User: The target is HPr kinase from Alphaproteobacteria, possibly just one domain: MNEFQANGGSNGSHNGGAGNGADGGDGALRRELQIVNKRGLHARASAKFVMLAETFEADITVSRCGETVGGTSIMGLMMLAAAPGTSIEIAASGPQAQEAMEALSALVADRFGEGE

The starting binder is a nanobody: QVQLQESGGGLVQAGGSLRLSCAASGTTYSIYEMGWYRQAPGKEREFVATITSRGRINYADSVKGRFTISRDNAKNTVYLQMNSLKPEDTAVYYCAVVFIIPGADIEAKEYWGQGTQVTVSS

The two are predicted to dock like this:
């Protein structure tokens, strides 16, 4: 069964990152995003991501290859080592989850503002 | 120049406790994220815990429930309270900090401490 909907996927270690939908009840919105900027999820991109994520009343997590990190952790994001052409999954929950998802998706699609 | 001063490591028996401290100095920028990583002999450096300036905390699964991270923003100091220590926790523990530098484009800079040895005997 494929589950691509925003649903109750678990935060942190509960979501093993097998590329499956969550088993949750946490009510999180989920979206898979492709990394399209030339440098990938390096320090500056990670800083832009967390600074944007912090502006929303939402709990954000980011997953890749079975690893899940907090969406407000610069060191966590860098350790995912998301290279160009790879994908990450963003999970957002809380009062502004939809707004956060839209903004973060736009940032990733805009190559983190890097022009390339 | 940013300096990180780690302390609190040592030898302890299994089941015991230690508290690590790391004070950061030499910067006028606010520290966004502070954390702890560890490296056991023959293994890769692994994540232990982080805390952001707004108090968001993350733990590695292997330490959740046993370790507590905290920070004192006025002193630019991060702490790691380690309880119920196991021989598997034996490692060099590294403090790490990240600054976000404002400007026309945001920068992040990370700095690492020299490490402090924690040894847990069985």
């Amino acid at each position: 069964m494929n589950e691509f909907q925003a649903n109750g996927g678990s935060n942190g270690s509960h979501n093993g990152g097998a590329g499956n939908g969550a088993d949750g009840g946490d009510g999180a919105l989920r979206r898979e995003l492709q990394i399209v900027n030339k440098r990938g999820l390096h320090a500056r991109a990670s800083a832009k991501f967390v600074m944007l994520a912090e502006t929303f009343e939402a709990d954000i997590t980011v997953s890749r290859c079975g690893e899940t990190v907090g969406g407000t952790s610069i060191m966590g994001l860098m350790m995912l080592a998301a290279a160009p052409g790879t994908s990450i999954e963003i999970a957002a929950s809380g009062p502004q989850a939809q707004e956060a998802m839209e903004a973060l998706s736009a940032l990733v699609a805009d190559r983190f503002g890097e022009g390339e | 120049q940013v300096q990180l001063q780690e302390s609190g490591g040592g030898l302890v028996q299994a089941g015991g406790s230690l508290r690590l401290s790391c004070a950061a100095s030499g910067t006028t920028y606010s520290i966004y994220e502070m954390g702890w990583y560890r490296q056991a002999p023959g293994k890769e450096r692994e994540f232990v815990a982080t805390i952001t300036s707004r108090g968001r905390i993350n733990y590695a699964d292997s330490v959740k429930g046993r370790f507590t991270i905290s920070r004192d923003n006025a002193k630019n100091t991060v702490y790691l309270q380690m309880n119920s220590l196991k021989p598997e926790d034996t490692a060099v523990y590294y403090c790490a900090v990240v600054f976000i530098i404002p400007g026309a484009d945001i920068e992040a800079k990370e700095y690492w401490g020299q490490g402090t040895q924690v040894t847990v005997s069985s």

Where does it sit?

Advisor: It is modelled against the target's helical residues Ala43, Arg44, Ile74, Met75 and Met79, with polar contacts at Glu54, Thr72 and Ser73. Numbering is sequential along each chain, not by an antibody scheme. Nothing here has been made or tested; structures and binding effects alike are computed. Each round mutates the reference, the best binder so far.

User: Tyr32 in CDR1 hydrogen-bonds to target Glu54 and Thr72 and touches Val50 and Ile74; Ile106 in CDR3 grazes the target. With Tyr32 to Leu and Ile106 to Asp, is the complex more or less stable?

Advisor: Less stable, in the prediction. The binder shifts, and Asp106 pairs with target Arg39, but Leu32 keeps only Ile74. The lost hydrogen bonds may matter in this setting.

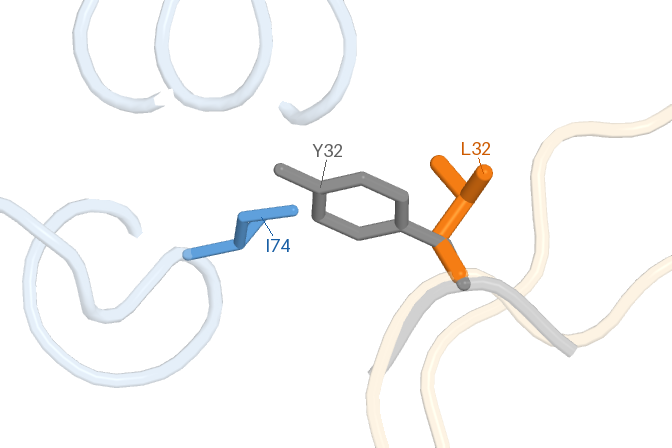
Tyr32 to Leu near target Ile74, with the old side chain gray, the new one orange and target residues blue. Throughout, dashed lines are the polar contacts of just the one model drawn; a bond that most other predictions lack is treated as absent in the text.

User: Thr50 in CDR2 brushes target Ser73. Explain what Thr50 to Arg with Tyr32 to Ile does to binding.

Advisor: It is predicted to impair binding greatly. Arg50 presses on target Ser73, Ile32 retains only Ile74, and the binder's Ile100 and Ala108 leave Ile74. Arginine's bulk may displace the binder.

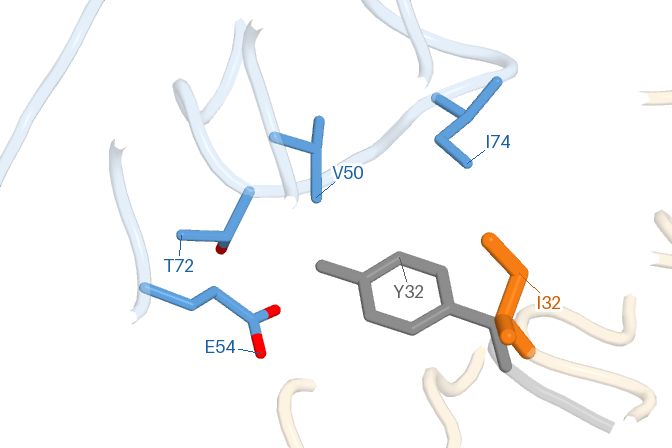
Tyr32 to Ile, with target Val50, Glu54, Thr72 and Ile74.

User: Arg54 and Arg56 in CDR2 form salt bridges with target Glu54, Ala108 touches target Ala43 and Ile74, and Ile106 is peripheral. Does a variant with Arg54 to Leu, Arg56 to Ser, Ile106 to Leu and Ala108 to Val hold on more tightly?

Advisor: Seemingly not; its predicted grip stays similar. Ser56 hydrogen-bonds to target Glu54, while Leu106 meets Arg44 and Lys48. These gains may offset the lost salt bridges.

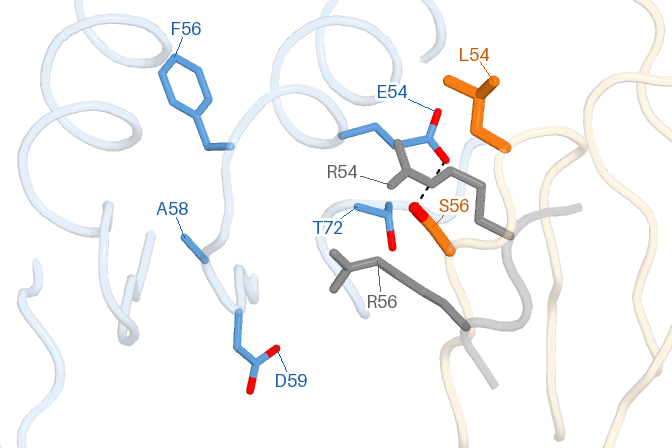
Arg56 to Ser and Arg54 to Leu, near target Glu54, Asp59 and Thr72.

User: In CDR3, Glu107 skims target Arg44, and Glu110 skims Met75 and Met78. What would you expect from Glu107 to Asp with Glu110 to Ile?

Advisor: Probably stronger binding, and this becomes the reference. Asp107 forms a salt bridge with target Arg44, and Ile110 rests against Met78. Either could help: an acid suits arginine, and a hydrophobic side chain suits methionine.

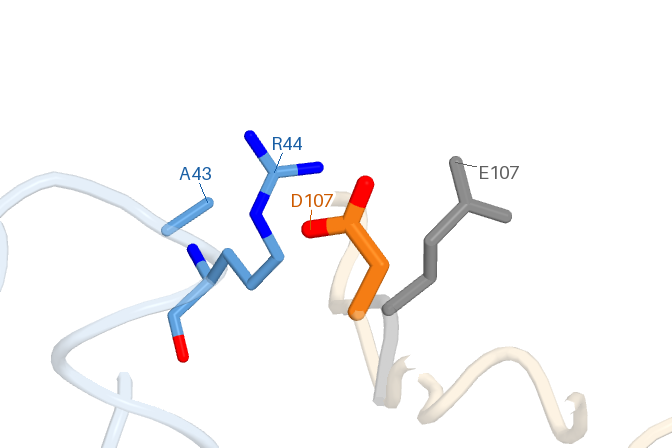
Glu107 to Asp, with target Ala43 and Arg44.

User: Ile106 now lies against target Lys48 and Met51. Is Ile106 to Asp alone predicted to give the better binder?

Advisor: No, predicted worse. Asp106 gives up those contacts, and the binder's Asp105 and Asp107 lose their bridges to target Arg44. In this pose, three consecutive acids may interfere with one another.

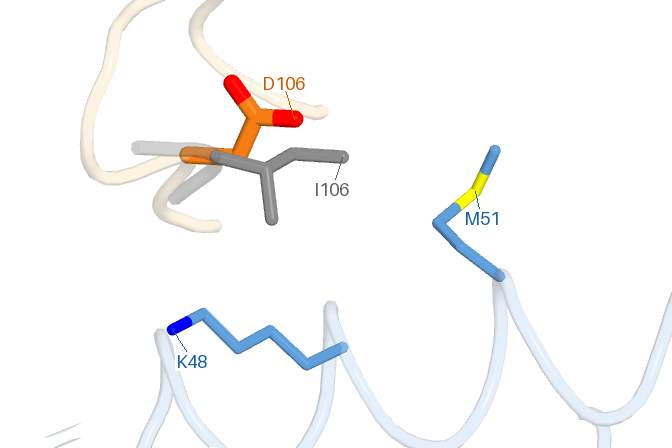
Ile106 to Asp, with target Lys48 and Met51.

User: Arg56 pairs with target Glu54 and touches Thr72. Would Arg56 to Ser make the complex more or less stable?

Advisor: About equally stable, by prediction, so the reference stays. Ser56 hydrogen-bonds to target Thr72, perhaps compensating for the salt bridge.

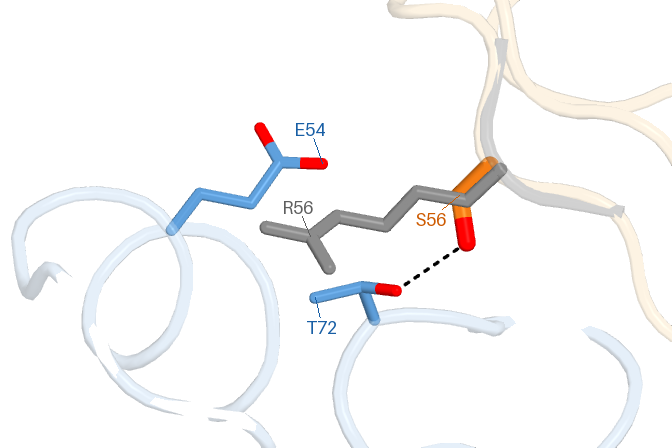
Arg56 to Ser, with target Glu54 and Thr72.

User: Tyr32 and Arg56 both engage target Glu54, Asn58 grazes target Gly70 and Ser73, and Ala108 touches target Ile74. Explain the effect of Tyr32 to Phe, Arg56 to Tyr, Asn58 to Tyr and Ala108 to Val.

Advisor: They impair predicted binding. Tyr58 reaches target Val69 and Val108 meets Ala43, but Phe32 and Tyr56 make no polar bonds to Glu54. The added packing may not repay that loss.

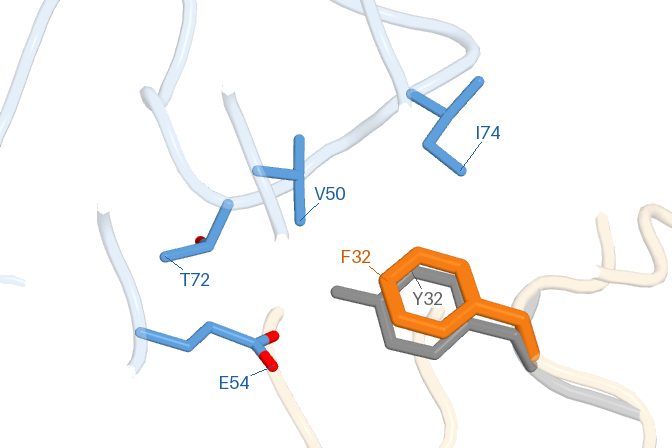
Tyr32 to Phe, with target Val50, Glu54, Thr72 and Ile74.

User: Tyr32 still bonds to target Glu54 and Thr72, and Ile106 touches Lys48 and Met51; Ser53 and Lys109 have no lasting contact. Do Tyr32 to Leu, Ser53 to Leu, Ile106 to Asp and Lys109 to Asn tighten the hold?

Advisor: Seemingly yes, in the model, and this is the new reference. Leu32 touches target Met51 and Ile74, while the other three make no stable contact. The binder shifts, letting Thr50 hydrogen-bond to target Ser73 and Thr52 to target Glu54. Leu32 and Asp106 fared worse earlier, so context seems to matter, and no single mutation earns the credit.

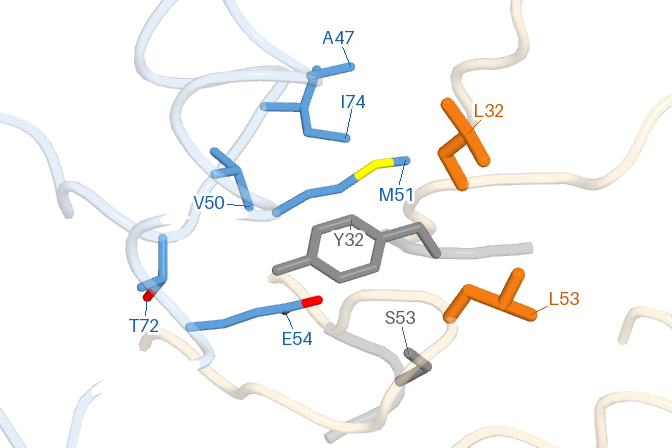
Tyr32 to Leu and Ser53 to Leu, near target Met51, Glu54 and Ile74.

User: Thr50 now bonds to target Ser73, and Asn58 to target Thr72. What should Thr50 to Tyr with Asn58 to Asp do to binding strength?

Advisor: Probably weaken it sharply. Tyr50 bonds to target Thr72 instead, and Asp58 loses contact. A bulky ring and the loss of asparagine's hydrogen-bond donor could each disrupt this polar patch.

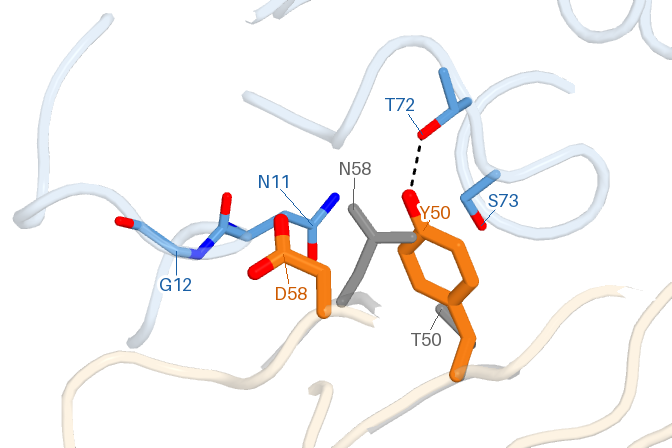
Thr50 to Tyr and Asn58 to Asp, near target Thr72 and Ser73.

User: Besides Thr50 at target Ser73, Arg54 and Arg56 contact target Glu54, and Ile100 touches target Ala43 and Arg44. Are Thr50 to Arg, Arg54 to Ser, Arg56 to Lys and Ile100 to Val predicted to improve the binder?

Advisor: No, predicted far worse. Arg50 still bonds to target Ser73, but Asn58 loses target Thr72, Lys56 hardly reaches the target, and Val100 loses target Ala43. Crowding at position 50 is one possible cause.

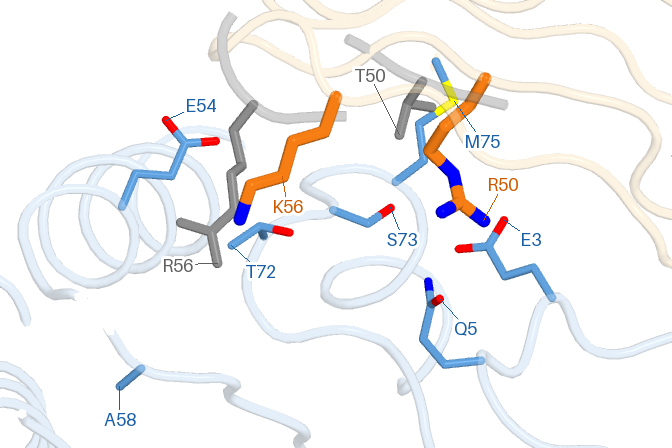
Arg56 to Lys and Thr50 to Arg, near target Glu54, Thr72 and Ser73.

User: Asn58 bonds to target Thr72, and Asp105 sits loosely by target Arg39 and Arg44. How stable is the complex with Asn58 to Tyr and Asp105 to Lys?

Advisor: Much less stable, as computed. Tyr58 keeps the bonds to target Thr72, but Thr50 loses Ser73. Lys105 gains a backbone bond to target Arg39, though its positive charge probably sits poorly beside two arginines.

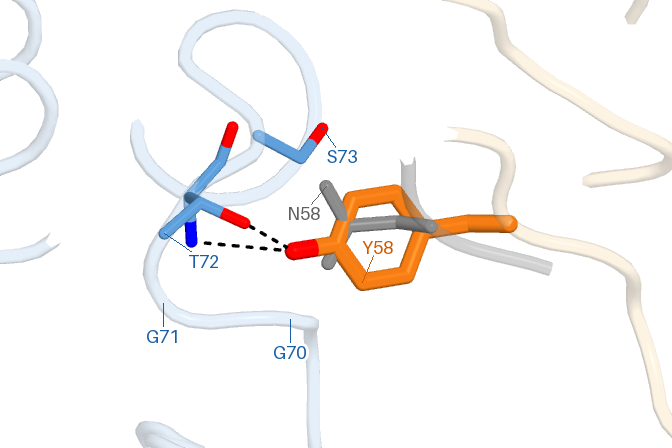
Asn58 to Tyr, with target Gly70, Gly71, Thr72 and Ser73.

User: Glu33 hydrogen-bonds to target Ser73 and the backbone of Ile74 and Met75. Thr50 also holds Ser73, Ala96 touches Met75, and Gly35 lies near it. Explain what Glu33 to Tyr, Gly35 to Leu, Thr50 to Ser and Ala96 to Val do.

Advisor: They severely impair predicted binding. The binder cannot be placed reliably, so new contacts are unknown. Three larger side chains may leave too little room for target Met75.

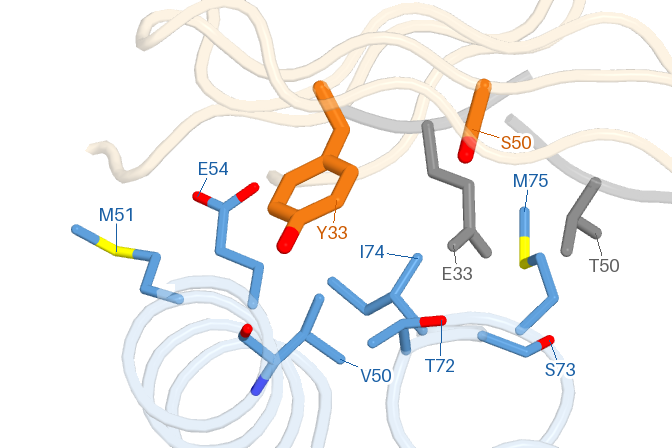
Glu33 to Tyr and Thr50 to Ser, near target Ser73, Ile74 and Met75.

User: Thr50 holds target Ser73, Arg54 touches target Glu54, Ile100 meets Ala43 and Arg44, and Asp107 brushes His42. Does the binder grip harder with Thr50 to Arg, Arg54 to Met, Ile100 to Tyr and Asp107 to Gly?

Advisor: Seemingly not; its predicted grip loosens drastically. No trustworthy arrangement emerges, so contacts cannot explain it, though Arg50 again accompanies a large drop.

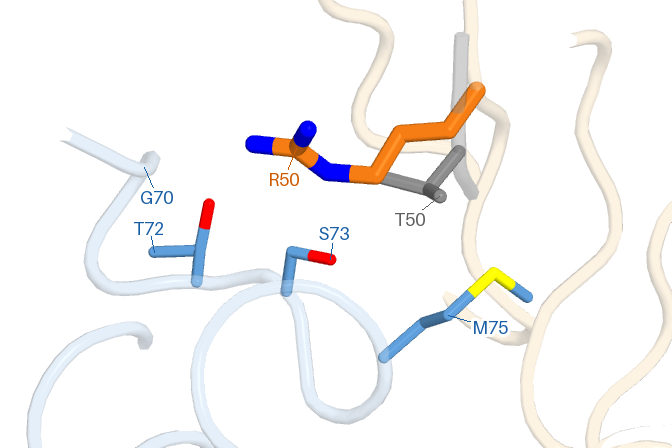
Thr50 to Arg, with target Gly70, Thr72, Ser73 and Met75.

User: Gly35 lies just beside target Met75, and Ile100 rests on Ala43 and Arg44. What do you expect from Gly35 to Gln with Ile100 to Val?

Advisor: Probably much weaker binding, again with an uncertain placement. Position 35 may lack room for a side chain, but Val100 could also contribute.

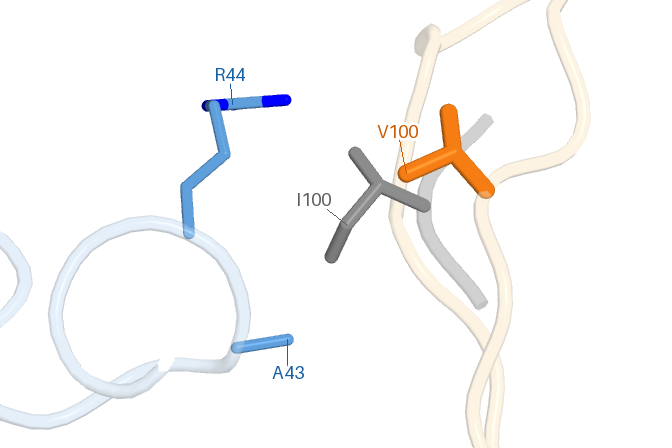
Ile100 to Val, overlaid on the reference pose with target Ala43 and Arg44.

User: In this reference, Arg56 bonds to the backbone of target Glu54 and Ala58 and touches Thr72. Is Arg56 to Ser predicted to be the better binder here?

Advisor: Yes, predicted better, and it becomes the reference. The pose shifts and Ser56 hydrogen-bonds to target Glu54. The same mutation was neutral when it cost a salt bridge; here arginine has none to lose, which may explain the difference.

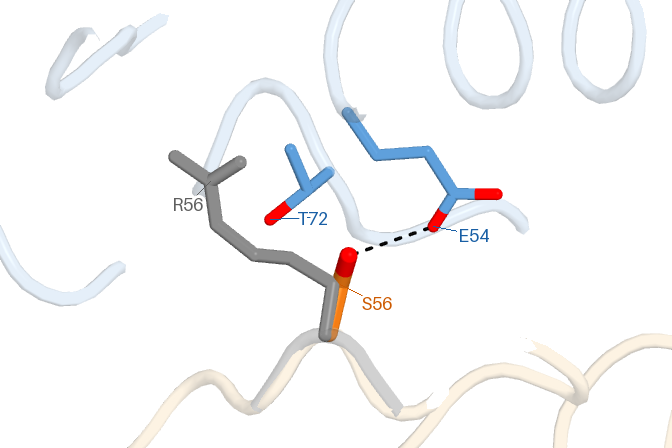
Arg56 to Ser, with target Glu54 and Thr72.

User: Ala104 in CDR3 grazes target Arg44. Would Ala104 to Ser change the complex's stability?

Advisor: It is predicted to be about equally stable and is not kept. Ser104 gains a backbone hydrogen bond to target Arg44, while Val98 loses target Met78, perhaps an even trade.

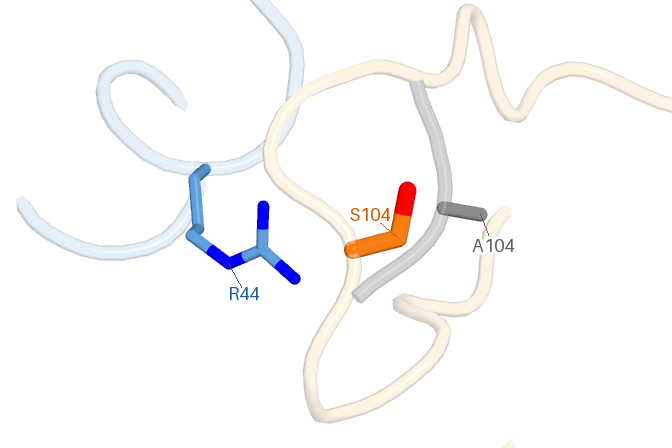
Ala104 to Ser, with target Arg44.

User: Glu33 bonds to target Ser73, Ile74 and Met75, and Asn58 to target Thr72. Explain what Glu33 to Gln with Asn58 to Gly does.

Advisor: It greatly impairs predicted binding. Gln33 loses the backbone bond to target Met75, Gly58 loses contact, and Thr50 leaves target Ser73. Glutamate probably suits backbone NH groups at the start of a helix better than glutamine does, but losing Asn58 may matter as much.

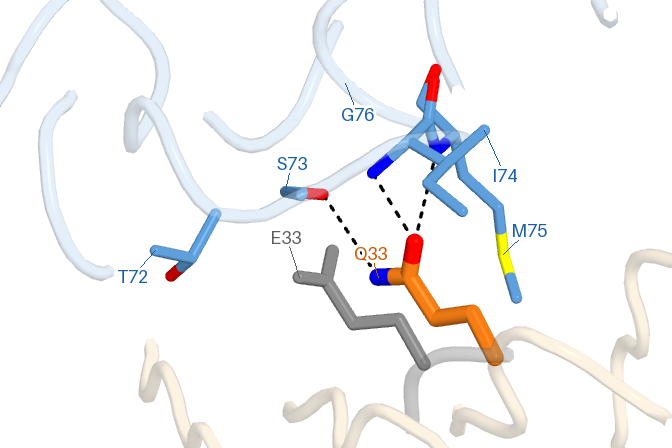
Glu33 to Gln, with target Thr72 through Gly76.

User: Leu32 now only skims target Ala47 and Ile74, and Tyr111 has no lasting contact. Do Leu32 to Ile and Tyr111 to Leu give a tighter hold?

Advisor: Seemingly not; the modelled grip loosens. Ile32 settles against target Ile74 and Leu111 stays clear, but the binder shifts and Glu33 loses its bond to target Ser73, a possible cause.

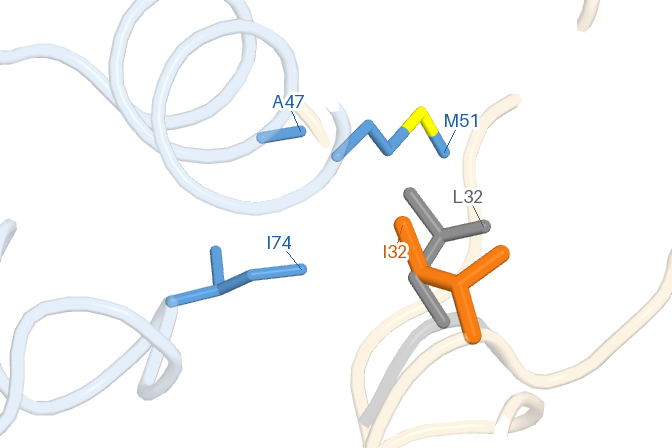
Leu32 to Ile, with target Ala47, Met51 and Ile74.

User: Which design is best overall?

Advisor: The one carrying Tyr32 to Leu, Ser53 to Leu, Arg56 to Ser, Ile106 to Asp, Glu107 to Asp, Lys109 to Asn and Glu110 to Ile. It is predicted to bind far better than the start, with a confidently modelled interface: QVQLQESGGGLVQAGGSLRLSCAASGTTYSILEMGWYRQAPGKEREFVATITLRGSINYADSVKGRFTISRDNAKNTVYLQMNSLKPEDTAVYYCAVVFIIPGADDDANIYWGQGTQVTVSS

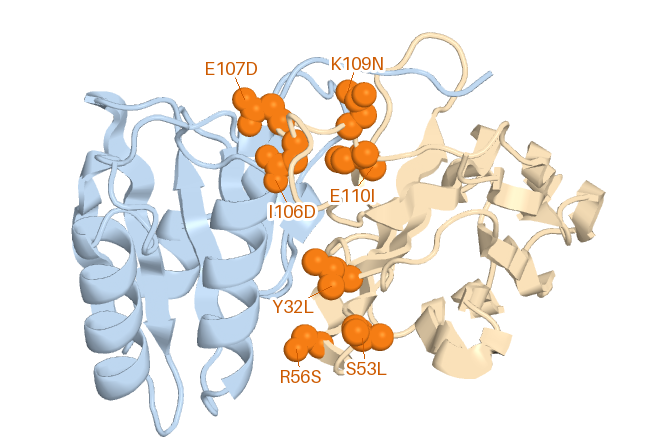
The final complex, with the target pale blue, the binder pale orange and mutated side chains as orange spheres.

User: What does this target want from a binder?

Advisor: The predictions favor hydrogen bonding to the target's Thr72 to Met75 stretch, supplied by the binder's Glu33, Thr50 and Asn58. Target Met75, Met78 and Met79 suit hydrophobic cover, from Tyr37, Ala96, Val98, Ile110 and Trp112. Target Glu54 is served by small hydroxyl side chains, Thr52 and Ser56. Target Arg39 and Arg44 suit acids, here Asp105, Asp106 and Asp107, with Ile100 nearby, although Asp106 by itself fared worse in an earlier pose.

The predictions disfavor bulk at binder positions 35 and 50, replacing Glu33 or Asn58, and a positive charge at 105. Those changes all came with other mutations, so their individual costs remain uncertain.